# Fitting a nanobody to the helical face of an XRE family regulator

The site on this XRE family transcriptional regulator posed a mixed chemical problem. Its helices displayed aromatic and aliphatic side chains next to carboxylates, an amide and the backbone of adjoining loops. A nanobody (VHH) had to cover the greasy surface while leaving the polar groups either partnered or open to water.

Target sequence: MQKLTKKQKLRKQELKPKTKLRKERKKHELTTVFMADLIGLKDRRQYEQKESGKAPFHDYEISIISNYFHKTESELFF

Starting nanobody: QVQLQESGGGSVQPGGSLTLSCAASGYTESITVMGWFRQAPGKENEGVAAITWRGGVTTYADSVKGRFTISRDNAKDTVYLRMNSLKPEDTAIYYCASITLDRRRRSASFYWGQGTQVTVSS

Structure prediction before any mutation:
Amino acid sequence: MQKLTKKQKLRKQELKPKTKLRKERKKHELTTVFMADLIGLKDRRQYEQKESGKAPFHDYEISIISNYFHKTESELFF
Amino acid sequence: QVQLQESGGGSVQPGGSLTLSCAASGYTESITVMGWFRQAPGKENEGVAAITWRGGVTTYADSVKGRFTISRDNAKDTVYLRMNSLKPEDTAIYYCASITLDRRRRSASFYWGQGTQVTVSS
């Protein structure tokens, strides 16, 4: 059984649904349009793909979101 | 860099109204969001309202919905918080905040103003 490398573990984590983030967003009643604008995406569909795990968040996008909610990356993305 | 200057605070009686302003200067073209948070004595910071710069999408804390309105004037790089039906519980220092994004450097920056006092008492 081959163990995942650090990079492979991080990529696997990046491409799973972000259920903690979705919960926090809904708690604050934020639309996916708001989130797309917040991190500089062109439209809400790009954000929705990232939140559902079909595309990764970039590090700076994670930083913006973590700062906005005053929560750690672990609390929201892992 | 962005600098934020709040104004419009003061004292009012319950039921009164105030409008806060926050003028942004510097590299304002990179702003993605501006908003307001507040801190009352002995309490944690509370997000009040925010507006996105590109789409004009607004959000509000439950405690202020229906009473407060955030708006923006992009020509003046200014956001406003119109506060109606003020309650003693709204007494706090109100801070303007902004988030900027440099897509080429893949970096974000966070800026806060110095705060403006709002006092609601009879």

All complexes were modeled, and every binding outcome was predicted from them rather than measured. Residues are numbered sequentially along each chain, without an antibody numbering scheme. Every replacement was made in the binder, and each mutant was compared with the baseline, the best design up to that point.

## CDR2 and the loops beside it

V57Q, in CDR2, was predicted to hold the target more tightly than the starting design did. Valine had rested against target F34, and glutamine kept that contact while also reaching target V33. The longer side chain probably covered more of the helix, with an amide tip that could tolerate water. This mutant became the baseline.

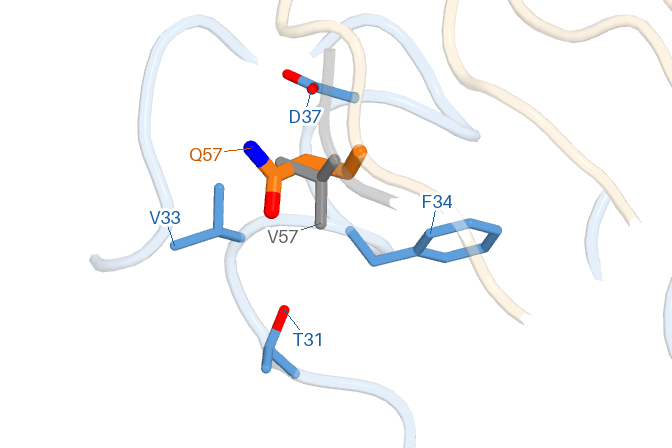
V57Q beside target T31, V33, F34 and D37, with the old side chain in gray, the new one in orange and target residues in blue. In every panel, a dashed line is a polar contact in that particular model; the discussion ignores those that don't recur across predictions.

Swapping in T52H left a far weaker predicted binder. This CDR2 threonine had lain against target F34 and D37 and hydrogen-bonded to D37, serving a ring and a carboxylate with one small side chain. The mutant could not be placed reliably, perhaps because an imidazole needed more room than the site offered. T52 stayed.

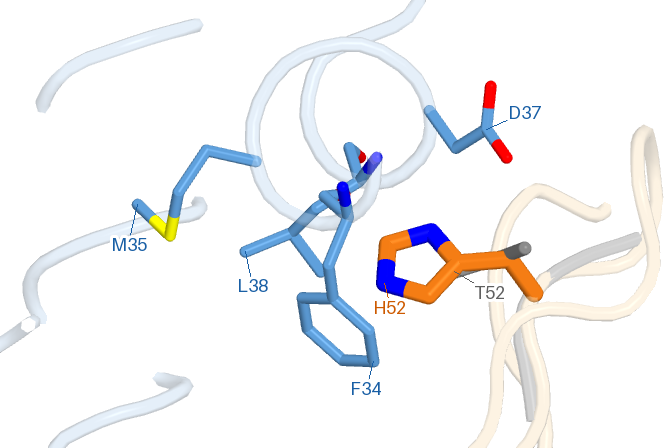
T52H laid onto the baseline pose, with target F34, M35, D37 and L38.

For R103H, in CDR3, computed affinity fell relative to the baseline. Arginine had touched target G40 and hydrogen-bonded to its backbone, whereas histidine kept the touch without the bond. That difference alone did not establish the cause, since the short, polar ring may itself have suited the spot poorly. Arginine was retained.

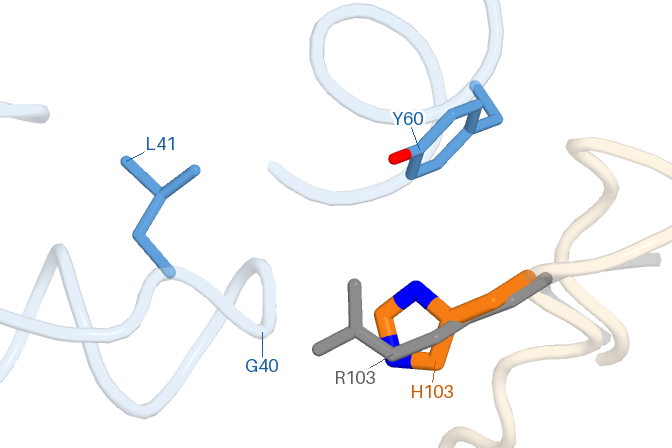
R103H near target G40, L41 and Y60.

With G55V, predicted binding deteriorated sharply. The backbone of this CDR2 glycine had hydrogen-bonded to target D37, and the mutant gave no trustworthy complex. Glycine can adopt backbone angles that are costly for a β-branched residue, so valine may have distorted the turn that presented the bond. The replacement was dropped.

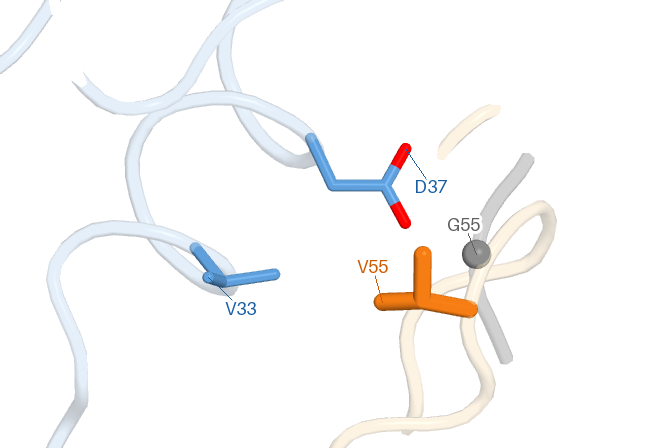
G55V with target V33 and D37.

I99L, in CDR3, brought a large loss in predicted binding and was not kept. Isoleucine had made a hydrophobic contact with target I64, but the leucine mutant's placement was too uncertain for comparison. The two residues are isomers, which suggested that the position of the branch mattered, either for packing or for the shape of the loop.

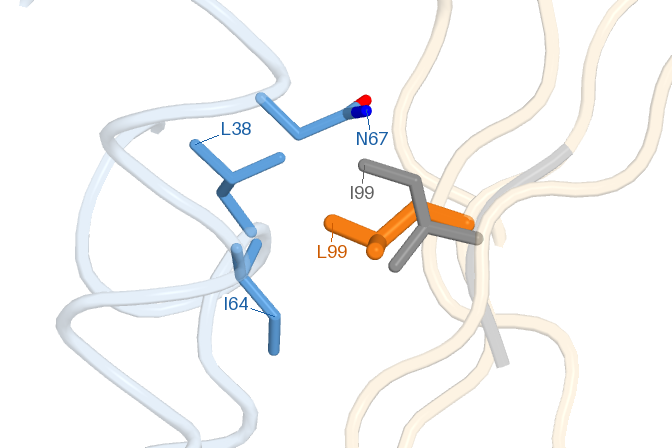
I99L overlaid on the baseline pose, with target L38, I64 and N67.

With T52N/S107A, the target was expected to be held far more weakly, and no dependable pose emerged. T52 had engaged target F34 and D37, while S107 in CDR3 had only grazed target Y60. Asparagine can hydrogen-bond but lacks threonine's methyl group and geometry. That made position 52 the likelier cause, although the pair did not separate the effects. Neither replacement was kept.

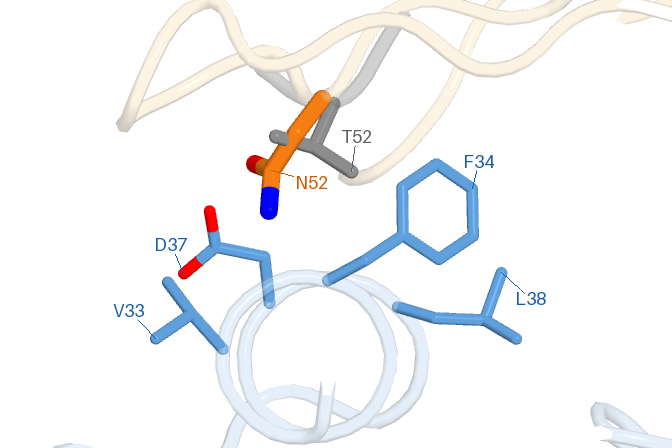
T52N laid onto the baseline pose, among target V33, F34, D37 and L38.

Introducing Q57V/T58A into CDR2 gave a weaker predicted binder, whose position on the target was unresolved. Q57 had covered target V33 and F34, whereas T58 had scarcely reached F34. Returning to valine undid the earlier favorable replacement and could account for the decline, leaving the effect of alanine unknown. The baseline kept Q57 and T58.

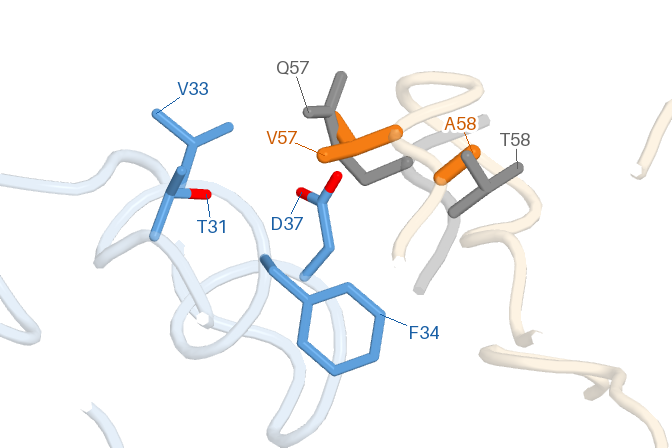
Q57V/T58A beside target T31, V33, F34 and D37.

For R54F/Q57R, also in CDR2, modeled affinity fell steeply. In the baseline, R54 had leaned on target K42 and hydrogen-bonded to its backbone, which a phenyl ring cannot do. The other replacement put a long, charged side chain where glutamine had met target V33 and F34. Either could have hurt, and there was no reliable complex to consult. Both were discarded.

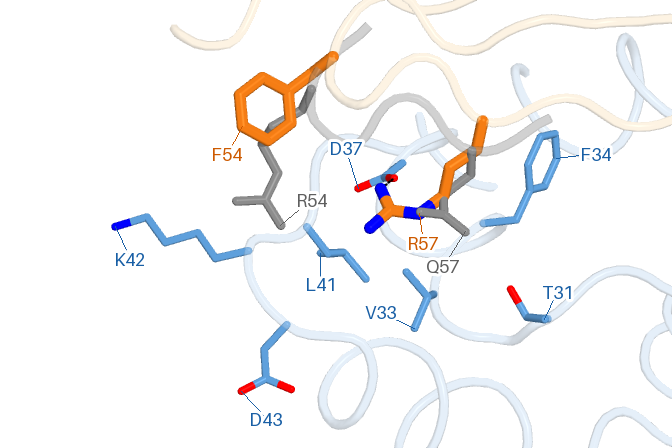
R54F/Q57R with target V33, F34, D37, L41, K42 and D43.

## CDR3 and the helix carrying target Y60 and I64

With R106P, predicted binding dropped far below the baseline. The CDR3 arginine had lain against target Y60, an aromatic partner suited to its long chain and flat cationic tip. Proline has little reach, lacks a backbone NH and restricts the loop. The mutant had no well-defined pose, so lost contact and altered loop shape both remained possible explanations. R106 stayed.

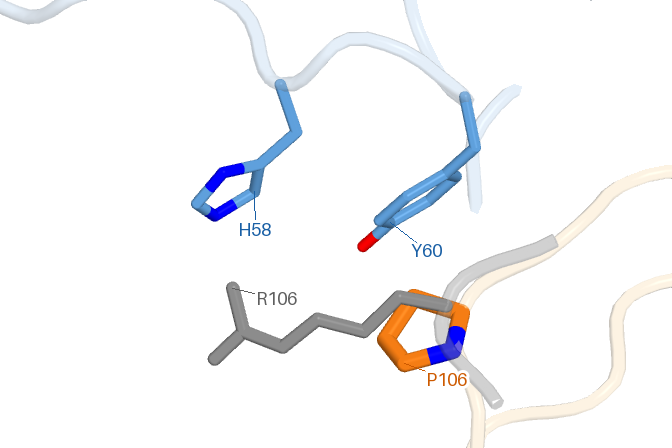
R106P near target H58 and Y60.

R54P/F110R produced a loss in computed binding, and its placement was uncertain. Proline removed the CDR2 side chain that had bonded to the backbone of target K42. In CDR3, arginine replaced a ring that had rested on target S63, I64 and N67. A constrained turn or a charge beside nonpolar surface could each have contributed. The pair was set aside.

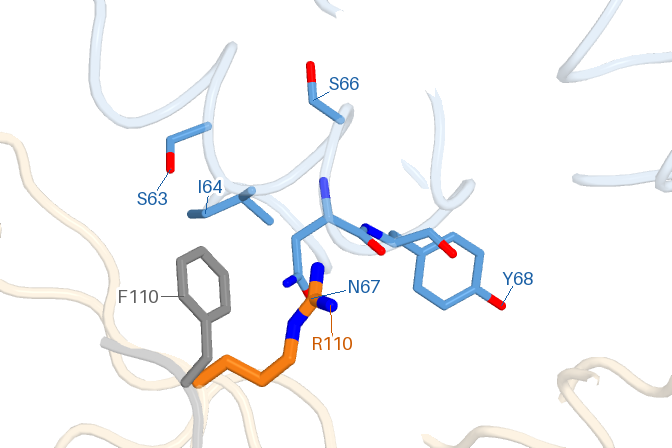
F110R overlaid on the baseline pose, with target S63, I64, S66, N67 and Y68.

R103I was predicted to hold the target about as tightly as the baseline did. Isoleucine gave up the hydrogen bond to the backbone of target G40 and only skimmed G40 and Y60. The bond therefore appeared dispensable, and its loss was an inadequate explanation for the histidine result. With no clear gain, R103 remained.

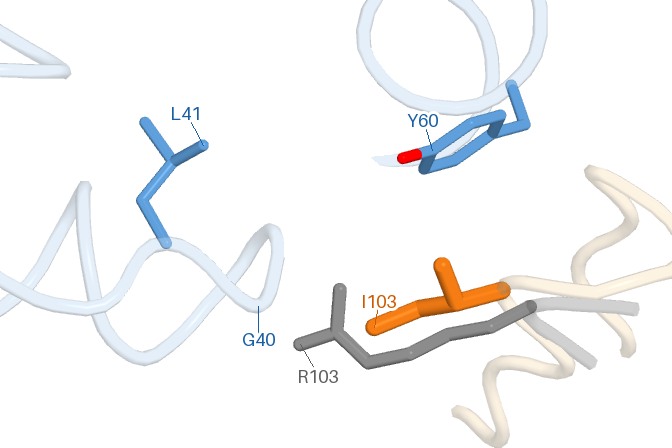
R103I beside target G40, L41 and Y60.

Swapping in T52H/I99F left a much weaker predicted binder with no credible pose. Rings replaced both the CDR2 threonine that had bonded to target D37 and the CDR3 isoleucine that had touched target I64. T52H had already caused a large loss alone, so this mutant said little about phenylalanine at 99. The baseline was unchanged.

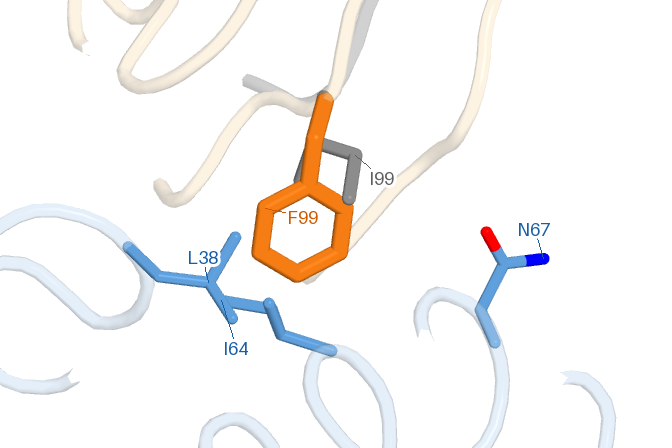
I99F laid onto the baseline pose, near target L38, I64 and N67.

For R103M, computed affinity stayed about level. Methionine left target G40 and settled against target Y60, plausibly exchanging a polar contact for a nonpolar one of similar worth. Position 103 thus accepted arginine, isoleucine or methionine, and the contacts did not explain why histidine fared worse. Arginine was carried forward.

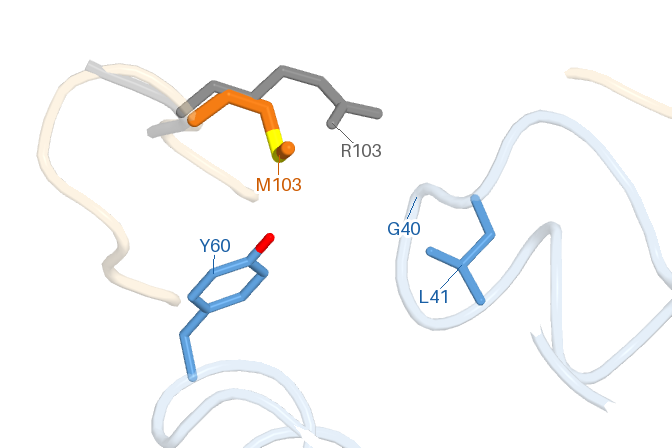
R103M with target G40, L41 and Y60.

With S107Y/F110Q, both in CDR3, predicted binding improved. Serine had brushed target Y60, and tyrosine made similarly faint contact with target S63. Where F110 had covered target S63, I64 and N67, glutamine lay against N67 and H70, hydrogen-bonding to the N67 backbone and to H70. An amide seemed well matched to this polar helix end, but neither replacement was tested alone.

Contacts also shifted elsewhere. Binder V33 gained target Y68, binder T52 gained target L38, and binder Q57 gained target D37. Binder I99 left target I64, while T32 and R103 lost their hydrogen bonds to the target backbone at L38 and G40, respectively. The gain may have reflected this wider resettling, and the double mutant became the baseline.

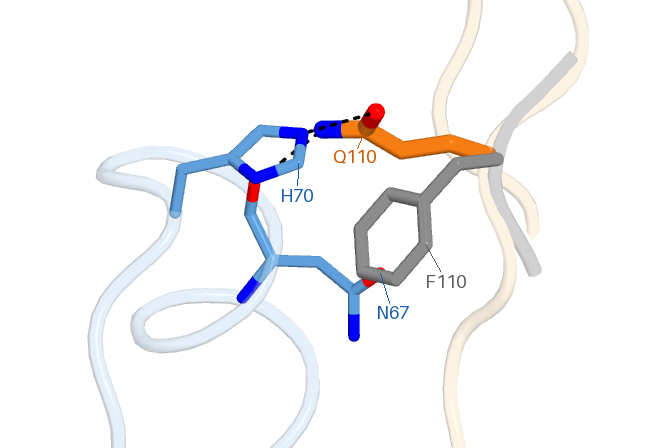
F110Q with target N67 and H70, the previous binder laid onto the new pose.

## Contacts around target D37, L38 and S63

R54E led to a large predicted loss. In the new baseline, this CDR2 arginine had only lightly touched target D37 and G40, so lost contact explained little. Glutamate would have brought negative charge close to the D37 carboxylate, making repulsion a reasonable inference, although the mutant could not be positioned with confidence. R54 was kept.

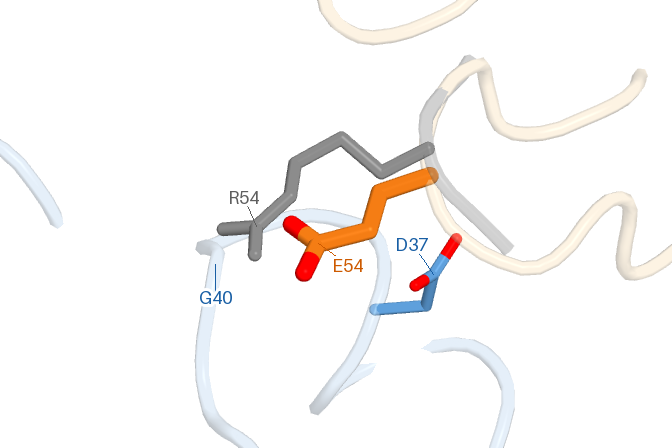
R54E overlaid on the baseline pose, beside target D37 and G40.

With A108T, the target was expected to be held far more weakly. This CDR3 alanine had nestled against target S63 and I64 while its backbone hydrogen-bonded to target S63 and N67. So close an approach probably left no room for a branched side chain. The mutant yielded no convincing complex and was dropped.

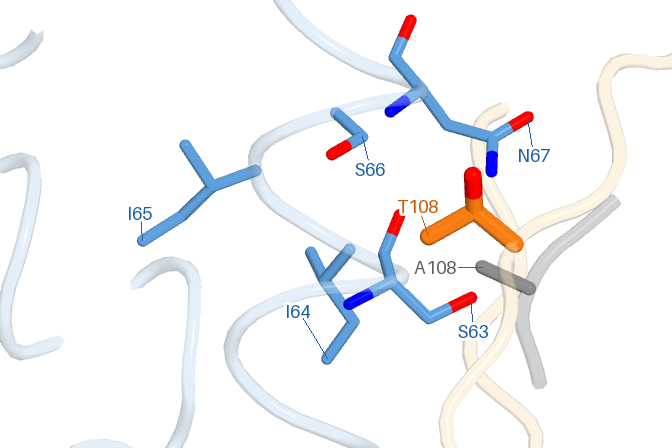
A108T laid onto the baseline pose, along target S63 through N67.

Swapping in T32V, in CDR1, gave a stronger predicted binder. Threonine had already lost its bond to the target backbone and sat only loosely against target L38 and I64. Valine packed against both. Exchanging a hydroxyl for a methyl preserved the branched shape and probably suited these aliphatic neighbors better. The replacement joined the baseline.

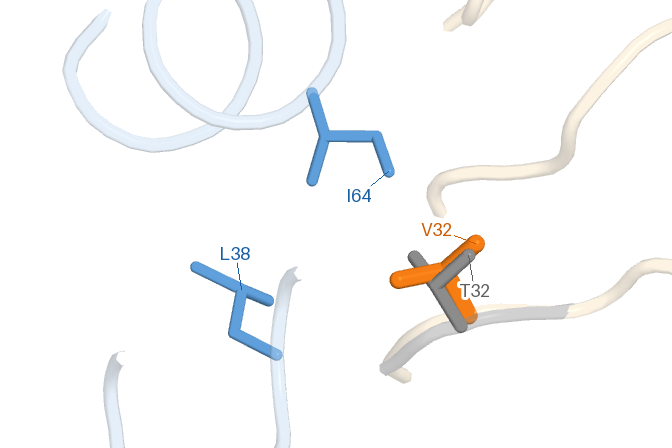
T32V with target L38 and I64.

For T52R, modeled affinity fell far below the baseline. The CDR2 threonine had been fitted against target F34, D37 and L38, still hydrogen-bonded to D37. Arginine could in principle pair with that carboxylate, yet no reliable pose was found. As with histidine and asparagine, a larger side chain probably did not fit. T52 was retained.

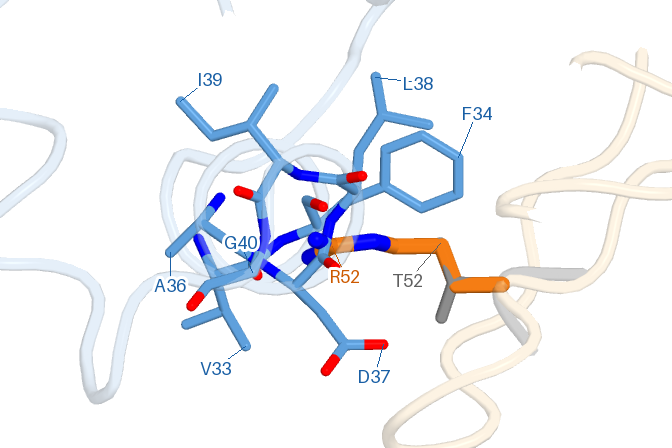
T52R overlaid on the baseline pose, among target V33, F34, D37, L38 and G40.

## The interface as a whole

The best design was T32V/V57Q/S107Y/F110Q. It was predicted to bind far better than the starting nanobody, and its interface was modeled with confidence.

Final nanobody: QVQLQESGGGSVQPGGSLTLSCAASGYTESIVVMGWFRQAPGKENEGVAAITWRGGQTTYADSVKGRFTISRDNAKDTVYLRMNSLKPEDTAIYYCASITLDRRRRYASQYWGQGTQVTVSS

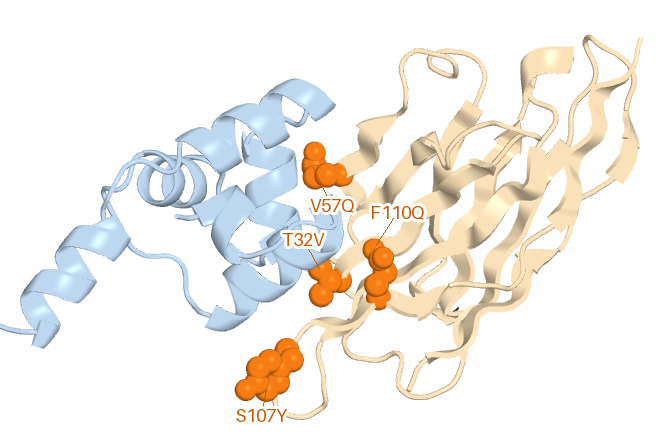
The whole final complex, with the target in pale blue, the binder in pale orange and the side chains that differ from the start as orange spheres.

The predictions favored a compact CDR2 organized around target D37. In the final model, T52 and the G55 backbone hydrogen-bonded to that carboxylate, R54 formed a salt bridge with it, and Q57 extended over target V33 and F34. Nonpolar residues covered the neighboring surface, with binder V32 on target L38 and I64, and binder V33 on target L38 and Y68. Binder V33 was never varied, nor was L101, which touched target I64.

In CDR3, the models favored isoleucine at 99, which ended up against target N67 and Y68, and a small alanine at 108, where the backbone approached the helix. Glutamine at 110, introduced together with Y107, offered hydrogen bonds to target N67 and H70. Position 103 was more permissive, though histidine was disfavored.

The predictions argued against added bulk at 52, 55 or 108, negative charge at 54, leucine at 99 and proline at 106. They favored keeping the closest contacts small, placing aliphatic side chains against target L38 and I64, and offering amides toward the edges of the site.